Mutating a minibinder against a bacterial Hsp20 protein

The target is a bacterial heat shock protein of the Hsp20 family.

Target sequence: MHPIGIGQLKGKREDVAPNLLSRHTFVSPEPEVNINTTKKEIEGQLSVDVYQTEKDIVIIAPIAGTSADQISISITEDVITIKGKREMPLFDHINKIDFYIQECFWGNFSRSIVLPVAVDTNQVEARFKKNVLIIRIPKTEYIKTRVVRIREE

Starting binder sequence: QRRQERLFAEVRRLLSQPSDPDERYGGYTVRVLRRIYERYRRRRERGEPISQEAMELALEIMADRLQQ

Predicted complex (target, then binder):
């Protein structure tokens, strides 16, 4: 690819404040990860909808730029945590990017959800189709309406 | 323990501030957050088996949502 940043080396591109190609594209993940010592929002939030049916809790999360093997779901009691990574699709072999607009979130995301009812953590089902994560978890406590028959004696 | 007591107190304080039970914080309505809070409070009072770490995590999440 044309080395517009004149990036012979990624280290040399760090002087590329004008181009910012090496910093925006190849800013070492480690420096950004080290921010965990100074920032608590190094991971993006994942938007979810959560609803219930008679027997289940259902969680729906559209997630573009990821795959099922990049999503992890863990559950502890009534807390469900969804983690993963969104990767921006890049045109083949592009090493340098000069953003004019950068508003989308790319990178690691995490969402922890506290459920309002008890669920069966051994029966979690998850599917990822068309970039929508669907999690279904049976409830362990729910109230059923019973019809009481009155007997005439 | 004192950390758990502080978390319960903080969430209770935050939940007392909204006047509209349908107001949303982090996608939750206040009504749902109060229901979750009361569920955890009752489990603690009854000594129901739940790990201290799980309870604290849930309370921390609720407090974080209420401050958004």
């Amino acid at each position: 690819m044309h080395p517009i940043g004149i990036g012979q080396l990624k280290g040399k591109r760090e002087d590329v404040a004008p181009n910012l190609l090496s910093r925006h594209t190849f800013v070492s993940p480690e420096p950004e990860v080290n921010i965990n010592t100074t920032k608590k929002e190094i991971e993006g939030q994942l938007s979810v909808d959560v609803y219930q049916t008679e027997k289940d809790i259902v969680i729906i999360a559209p997630i573009a730029g990821t795959s099922a093997d990049q999503i992890s779901i863990s559950i502890t009691e009534d807390v469900i945590t969804i983690k993963g990574k969104r990767e921006m699709p890049l045109f083949d072999h592009i090493n340098k990017i000069d953003f004019y607009i950068q508003e989308c979130f790319w990178g690691n995301f995490s969402r922890s959800i506290v459920l309002p009812v008890a669920v069966d953590t051994n029966q979690v089902e998850a599917r990822f189709k068309k970039n929508v994560l669907i999690i279904r978890i049976p409830k362990t406590e729910y109230i059923k309406t019973r019809v009481v028959r009155i007997r005439e004696e | 323990q004192r950390r758990q007591e502080r978390l319960f107190a903080e969430v209770r304080r935050l939940l007392s501030q909204p006047s509209d039970p349908d107001e949303r914080y982090g996608g939750y309505t206040v009504r749902v957050l109060r229901r979750i809070y009361e569920r955890y409070r009752r489990r603690r009072e009854r000594g129901e088996p739940i790990s201290q770490e799980a309870m604290e995590l849930a309370l921390e999440i609720m407090a974080d949502r209420l401050q958004q």

All structures and binding effects here are computed estimates, and none was measured.

Round 1. Relative to the starting design, Tyr40Val, Leu57Gln and Ile61Leu were predicted to disfavor complex formation. Binder Leu57 had rested against target Val79, and Ile61 against target Ser112 and Val114, while Tyr40 only grazed the target. The variant could not be placed reliably. Polar glutamine may have suited the valine surface poorly, but the mutations were not tested separately.

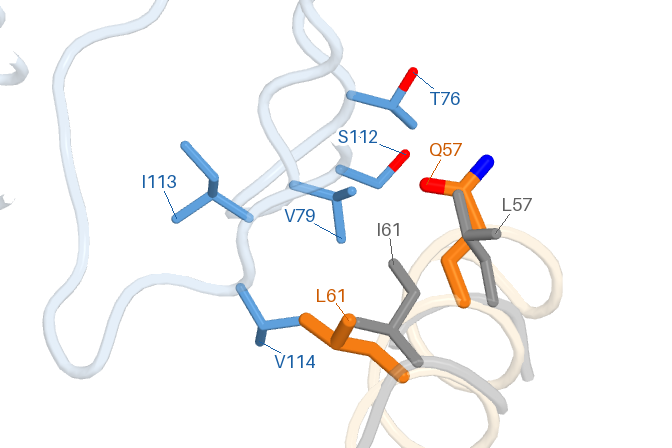
Ile61Leu and Leu57Gln, overlaid on the earlier pose near target Val79, Ser112 and Val114, with old side chains gray, new ones orange and target residues blue. Dashes in these pictures mark polar contacts in a single prediction; a bond that most other predictions lack is treated as absent in the text.

Round 2. With Tyr28His, Arg43Ala and Ile50Leu, predicted binding deteriorated, and no dependable pose emerged. Binder Tyr28 had hydrogen-bonded to the backbone of target Val114, Arg43 had formed salt bridges with target Glu77 and Asp78, and Ile50 had touched Glu77. Alanine cannot pair with acids, and histidine may have been too short to replace tyrosine.

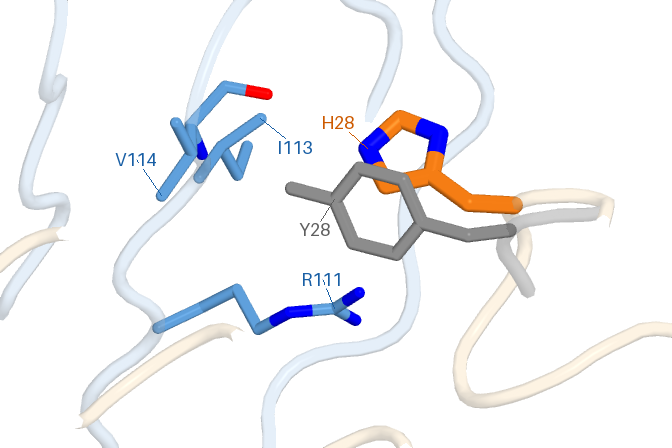
Tyr28His, overlaid on the earlier pose near target Arg111, Ile113 and Val114.

Round 3. Ile36Trp with Arg43Ile was likely detrimental to binding, and left the pose uncertain. Ile36, in the binder's second helix, had nestled against target Val114, Leu115 and Pro116. Tryptophan may have crowded that nonpolar patch, while isoleucine at 43 offered the target's acids no charge.

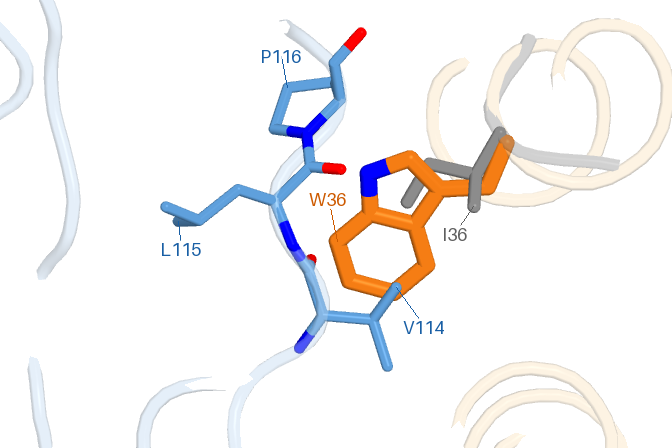
Ile36Trp, overlaid on the earlier pose beside target Val114, Leu115 and Pro116.

Round 4. For Arg39Ala and Arg65Lys, the computed verdict was impairment, with no reliable placement. Binder Arg39 had paired with target Asp78 and lain against Val117 and Ala118, roles that need both charge and length. Lysine at 65 retained a positive charge where arginine had sat near target Arg111, so it probably relieved little repulsion.

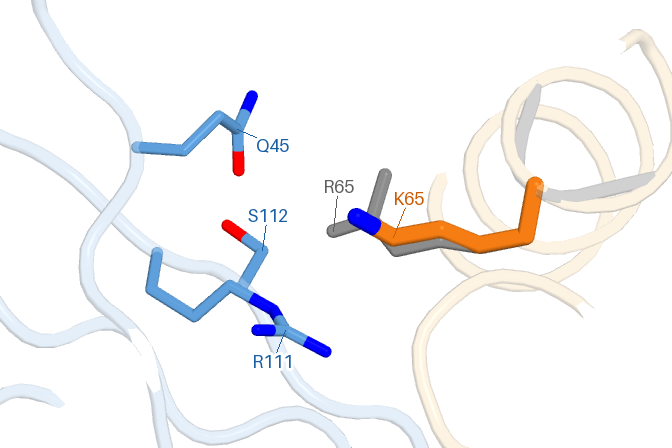
Arg65Lys, overlaid on the earlier pose near target Gln45, Arg111 and Ser112.

Round 5. The variant carrying Val32Thr and Ile36Leu had lower predicted affinity and an unresolved pose. Both original binder residues had touched target Pro116. Threonine adds a hydroxyl and leucine branches at a different carbon, so either could have disturbed a close nonpolar fit.

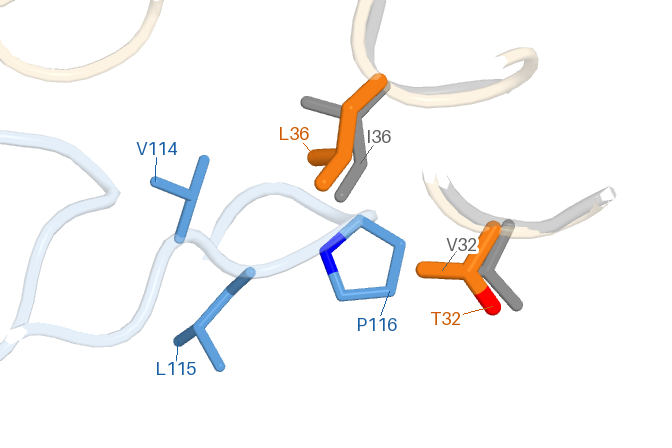
Ile36Leu and Val32Thr, overlaid on the earlier pose beside target Val114, Leu115 and Pro116.

Round 6. Arg39Phe and Ile61His seemed to work against complex formation in the prediction, which gave no trustworthy pose. Phenylalanine could not reproduce the salt bridge from Arg39 to target Asp78, and histidine brought polarity to a position that had met target Val114. Either might have been responsible.

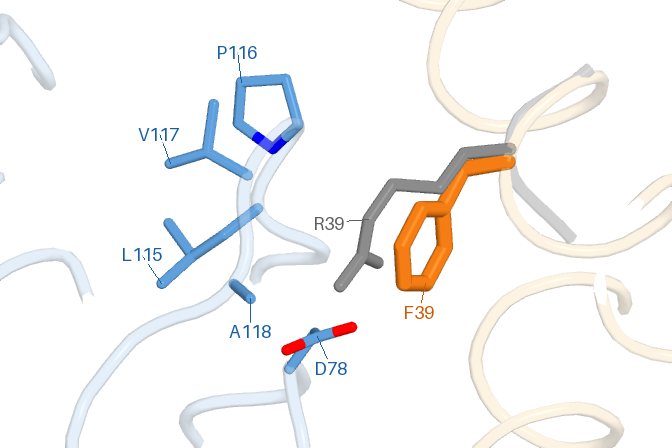
Arg39Phe, overlaid on the earlier pose near target Asp78, Val117 and Ala118.

Round 7. With Tyr28Phe, Ile36Phe and Arg65Lys, modelled binding declined and the pose was again uncertain. Phenylalanine at 28 lacked the hydroxyl suited to bonding with the backbone of target Val114, and a ring at 36 may have been too bulky. The starting sequence remained the working design.

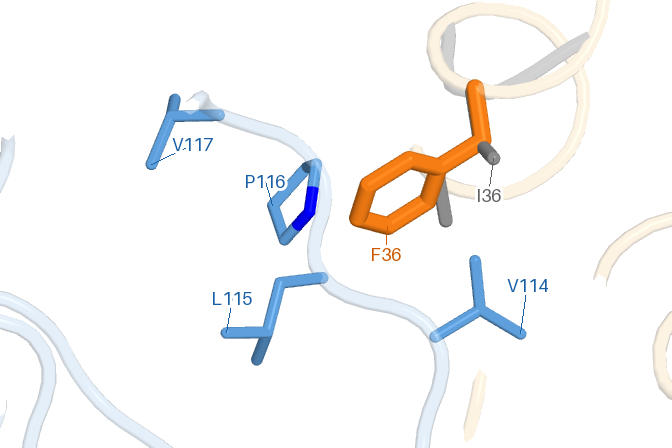
Ile36Phe, overlaid on the earlier pose near target Val114, Leu115 and Pro116.

Round 8. Ala54His with Ile61Tyr was likely neutral for binding. Binder position 54 traded contact with target Glu77 for Thr76, Val79 and a hydrogen bond to Asp78. Tyr61 still met target Ser112 and Val114, adding a bond to the Ser112 backbone, and binder Tyr40 bonded to Asp78. However, binder Arg43 lost its salt bridge to Asp78, and Leu57 left Val79. Gains and losses apparently balanced, and neither mutation was kept.

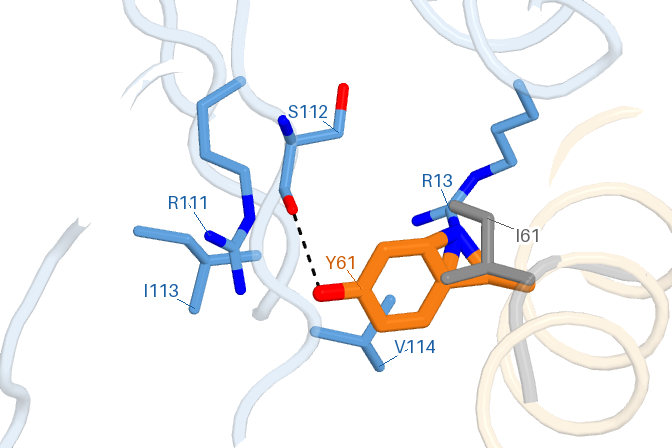
Ile61Tyr near target Ser112 and Val114, with the old binder overlaid on the new pose.

Round 9. For Tyr40Gln and Gln67Asn, the predicted verdict was a large improvement, and this became the working design. Where tyrosine had only brushed the target, Gln40 hydrogen-bonded to Asp78, a natural partner for its amide. The pose shifted: binder Arg35 reached target Val117 and the Pro116 backbone, and Ser51 met Asp78. Meanwhile, binder Ile36, Ala58 and Ile61 left target Leu115, Val114 and Ser112, respectively. Position 67 made no lasting contact before or after, so Gln40 was the likelier cause, though it was not isolated.

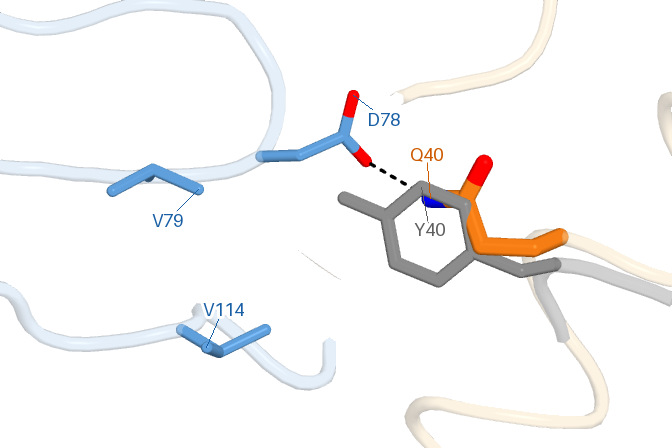
Tyr40Gln beside target Asp78, Val79 and Val114.

Round 10. The variant with Arg43Lys and Leu57Ile had higher predicted affinity, and both mutations were carried forward. Lys43 preserved the salt bridges to target Glu77 and Asp78. Leu57 had by now spanned target Val79, Ser112 and Val114, whereas Ile57 touched only Val114, which binder Ala54 also reached. Binder Arg35 lost its backbone bond and its contact with Val117. A better fit around Val114 was plausible, but the contacts did not clearly explain the gain.

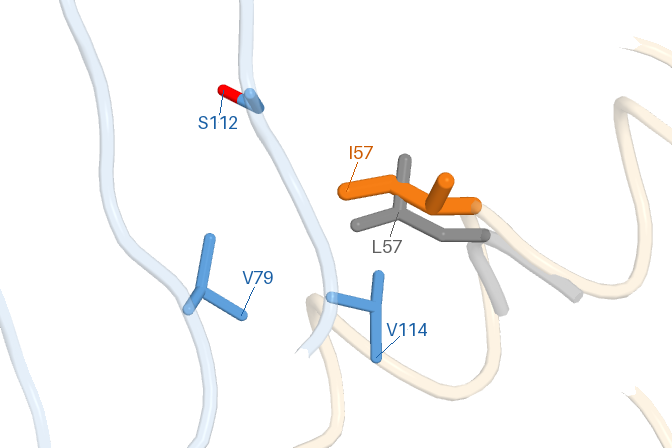
Leu57Ile beside target Val79, Ser112 and Val114.

Round 11. Relative to the working design, Arg35His and Lys43Ala were predicted to disfavor complex formation strongly. Arg35 had leaned on target Pro116, and Lys43 had paired with Glu77 and Asp78, but neither replacement held a steady contact. The pose moved, bringing binder Ile57 against target Val79. Losing the charge beside the acidic loop was probably costly.

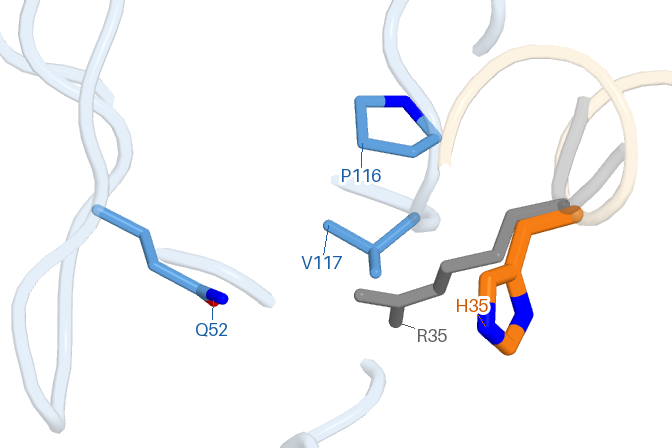
Arg35His near target Gln52, Pro116 and Val117.

Round 12. With Ile36Asn and Glu60Gln, computed binding weakened. Asn36 retained target Val114 but lost Pro116, while position 60 had no stable contact in either form. In the shifted pose, binder Tyr28, Arg35 and Arg39 picked up target Val114, Val117 and Pro116, respectively. These apparently did not make up for a polar amide on the nonpolar patch.

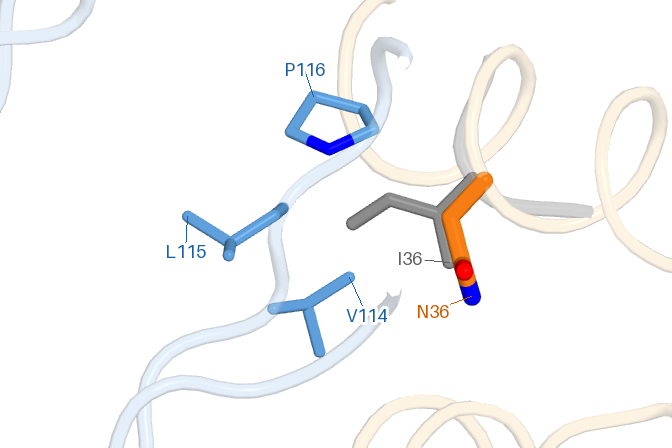
Ile36Asn beside target Val114, Leu115 and Pro116.

Round 13. Arg3Leu, Arg35Ala and Met62Leu were likely beneficial for binding, and all entered the working design. Positions 3 and 62 had no steady target contact before or after, and Ala35 only skimmed target Pro116, on which arginine had rested. The contacts did not account for the gain. Still, Arg35 appeared dispensable, which pointed toward Lys43Ala as the main problem in round 11.

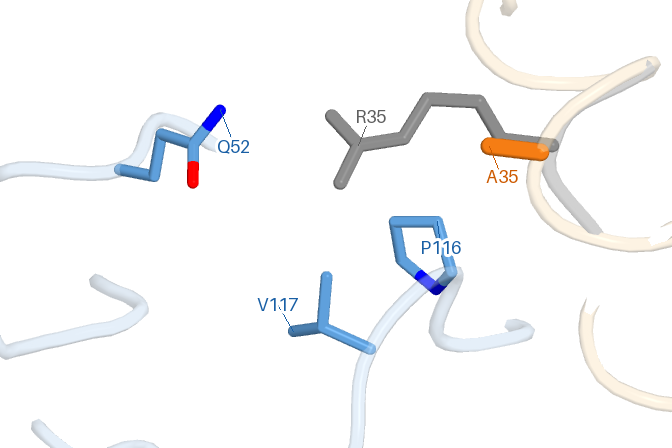
Arg35Ala near target Gln52, Pro116 and Val117.

Round 14. For Leu33Tyr and Gln52Glu, the modelled verdict was impairment. Neither binder position engaged the target consistently, before or after, yet binder Arg39 lost a salt bridge to target Glu77. The effect was presumably indirect, through altered helix packing or added negative charge near the acidic loop.

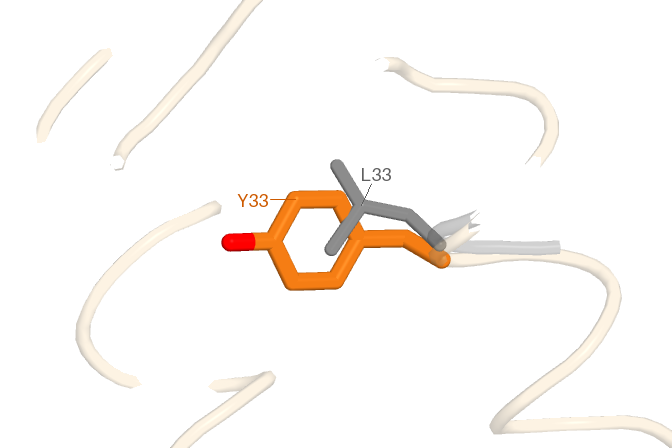
Leu33Tyr, with no target residue close enough to be drawn.

Round 15. The variant with Ile36Phe and Arg39Leu had much lower predicted affinity. Phe36 kept target Val114 and Pro116 and added Leu115, while binder Tyr28 gained side contact with Val114 and Ala54 lost it. Leu39 still lay against target Val117 and Ala118, but gave up arginine's salt bridges to Glu77 and Asp78 and its hydrogen bond to the Glu77 backbone. Extra nonpolar contact apparently could not replace those polar links.

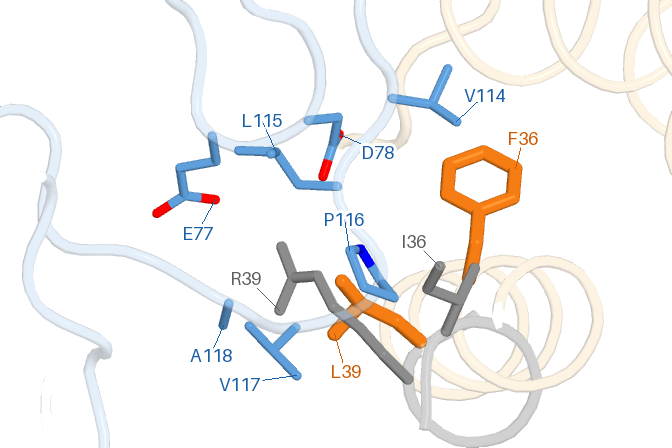
Arg39Leu and Ile36Phe near target Glu77, Asp78 and Val114 through Ala118.

Round 16. Ile36Leu and Glu53Phe were predicted to hinder complex formation severely. Leu36 met target Val114 and Pro116 as isoleucine had, and Phe53 kept glutamate's contact with target Val79 while adding Ser112. These contacts did not explain the drop, although round 5 had also involved Ile36Leu.

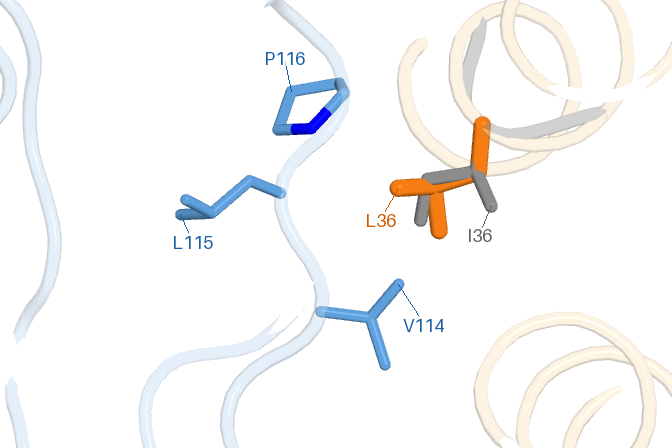
Ile36Leu beside target Val114, Leu115 and Pro116, with the old binder overlaid on the new pose.

The best design came from round 13 and carried Arg3Leu, Arg35Ala, Tyr40Gln, Arg43Lys, Leu57Ile, Met62Leu and Gln67Asn. It had a confidently modelled interface and was predicted to bind far better than the start.

Final binder sequence: QRLQERLFAEVRRLLSQPSDPDERYGGYTVRVLRAIYERQRRKRERGEPISQEAMEIALEILADRLNQ

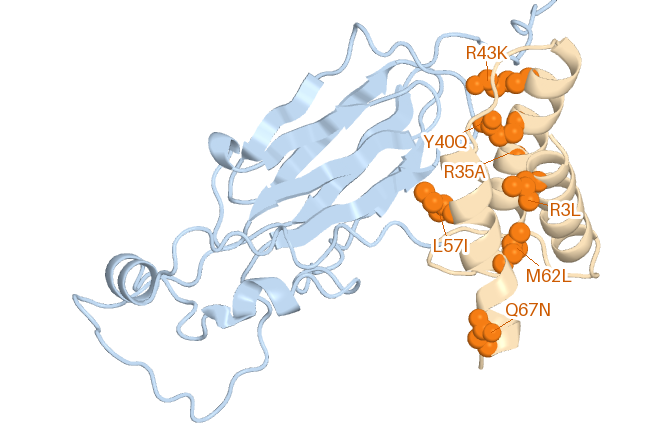
The final complex, with the target pale blue, the binder pale orange and side chains that differ from the start as orange spheres.

For the target's acidic loop at Glu77 and Asp78, the predictions favored long, positively charged binder side chains, Arg39 and Lys43, with Gln40 as a hydrogen-bonding partner and Ser51 alongside. For the nonpolar stretch from target Val114 to Ala118, they favored compact hydrophobic residues: Val32 and Ile36 at Pro116, and Ile36, Ala54 and Ile57 at Val114. The stem of Arg39 covered Val117 and Ala118, Tyr28 bonded to the Val114 backbone, and Glu53 rested on target Val79.

The predictions argued against removing the charge at binder position 39 or 43, replacing Tyr28, or exchanging Ile36 for an aromatic, a polar residue or even leucine. Because mutations always came in groups, these preferences remain inferences.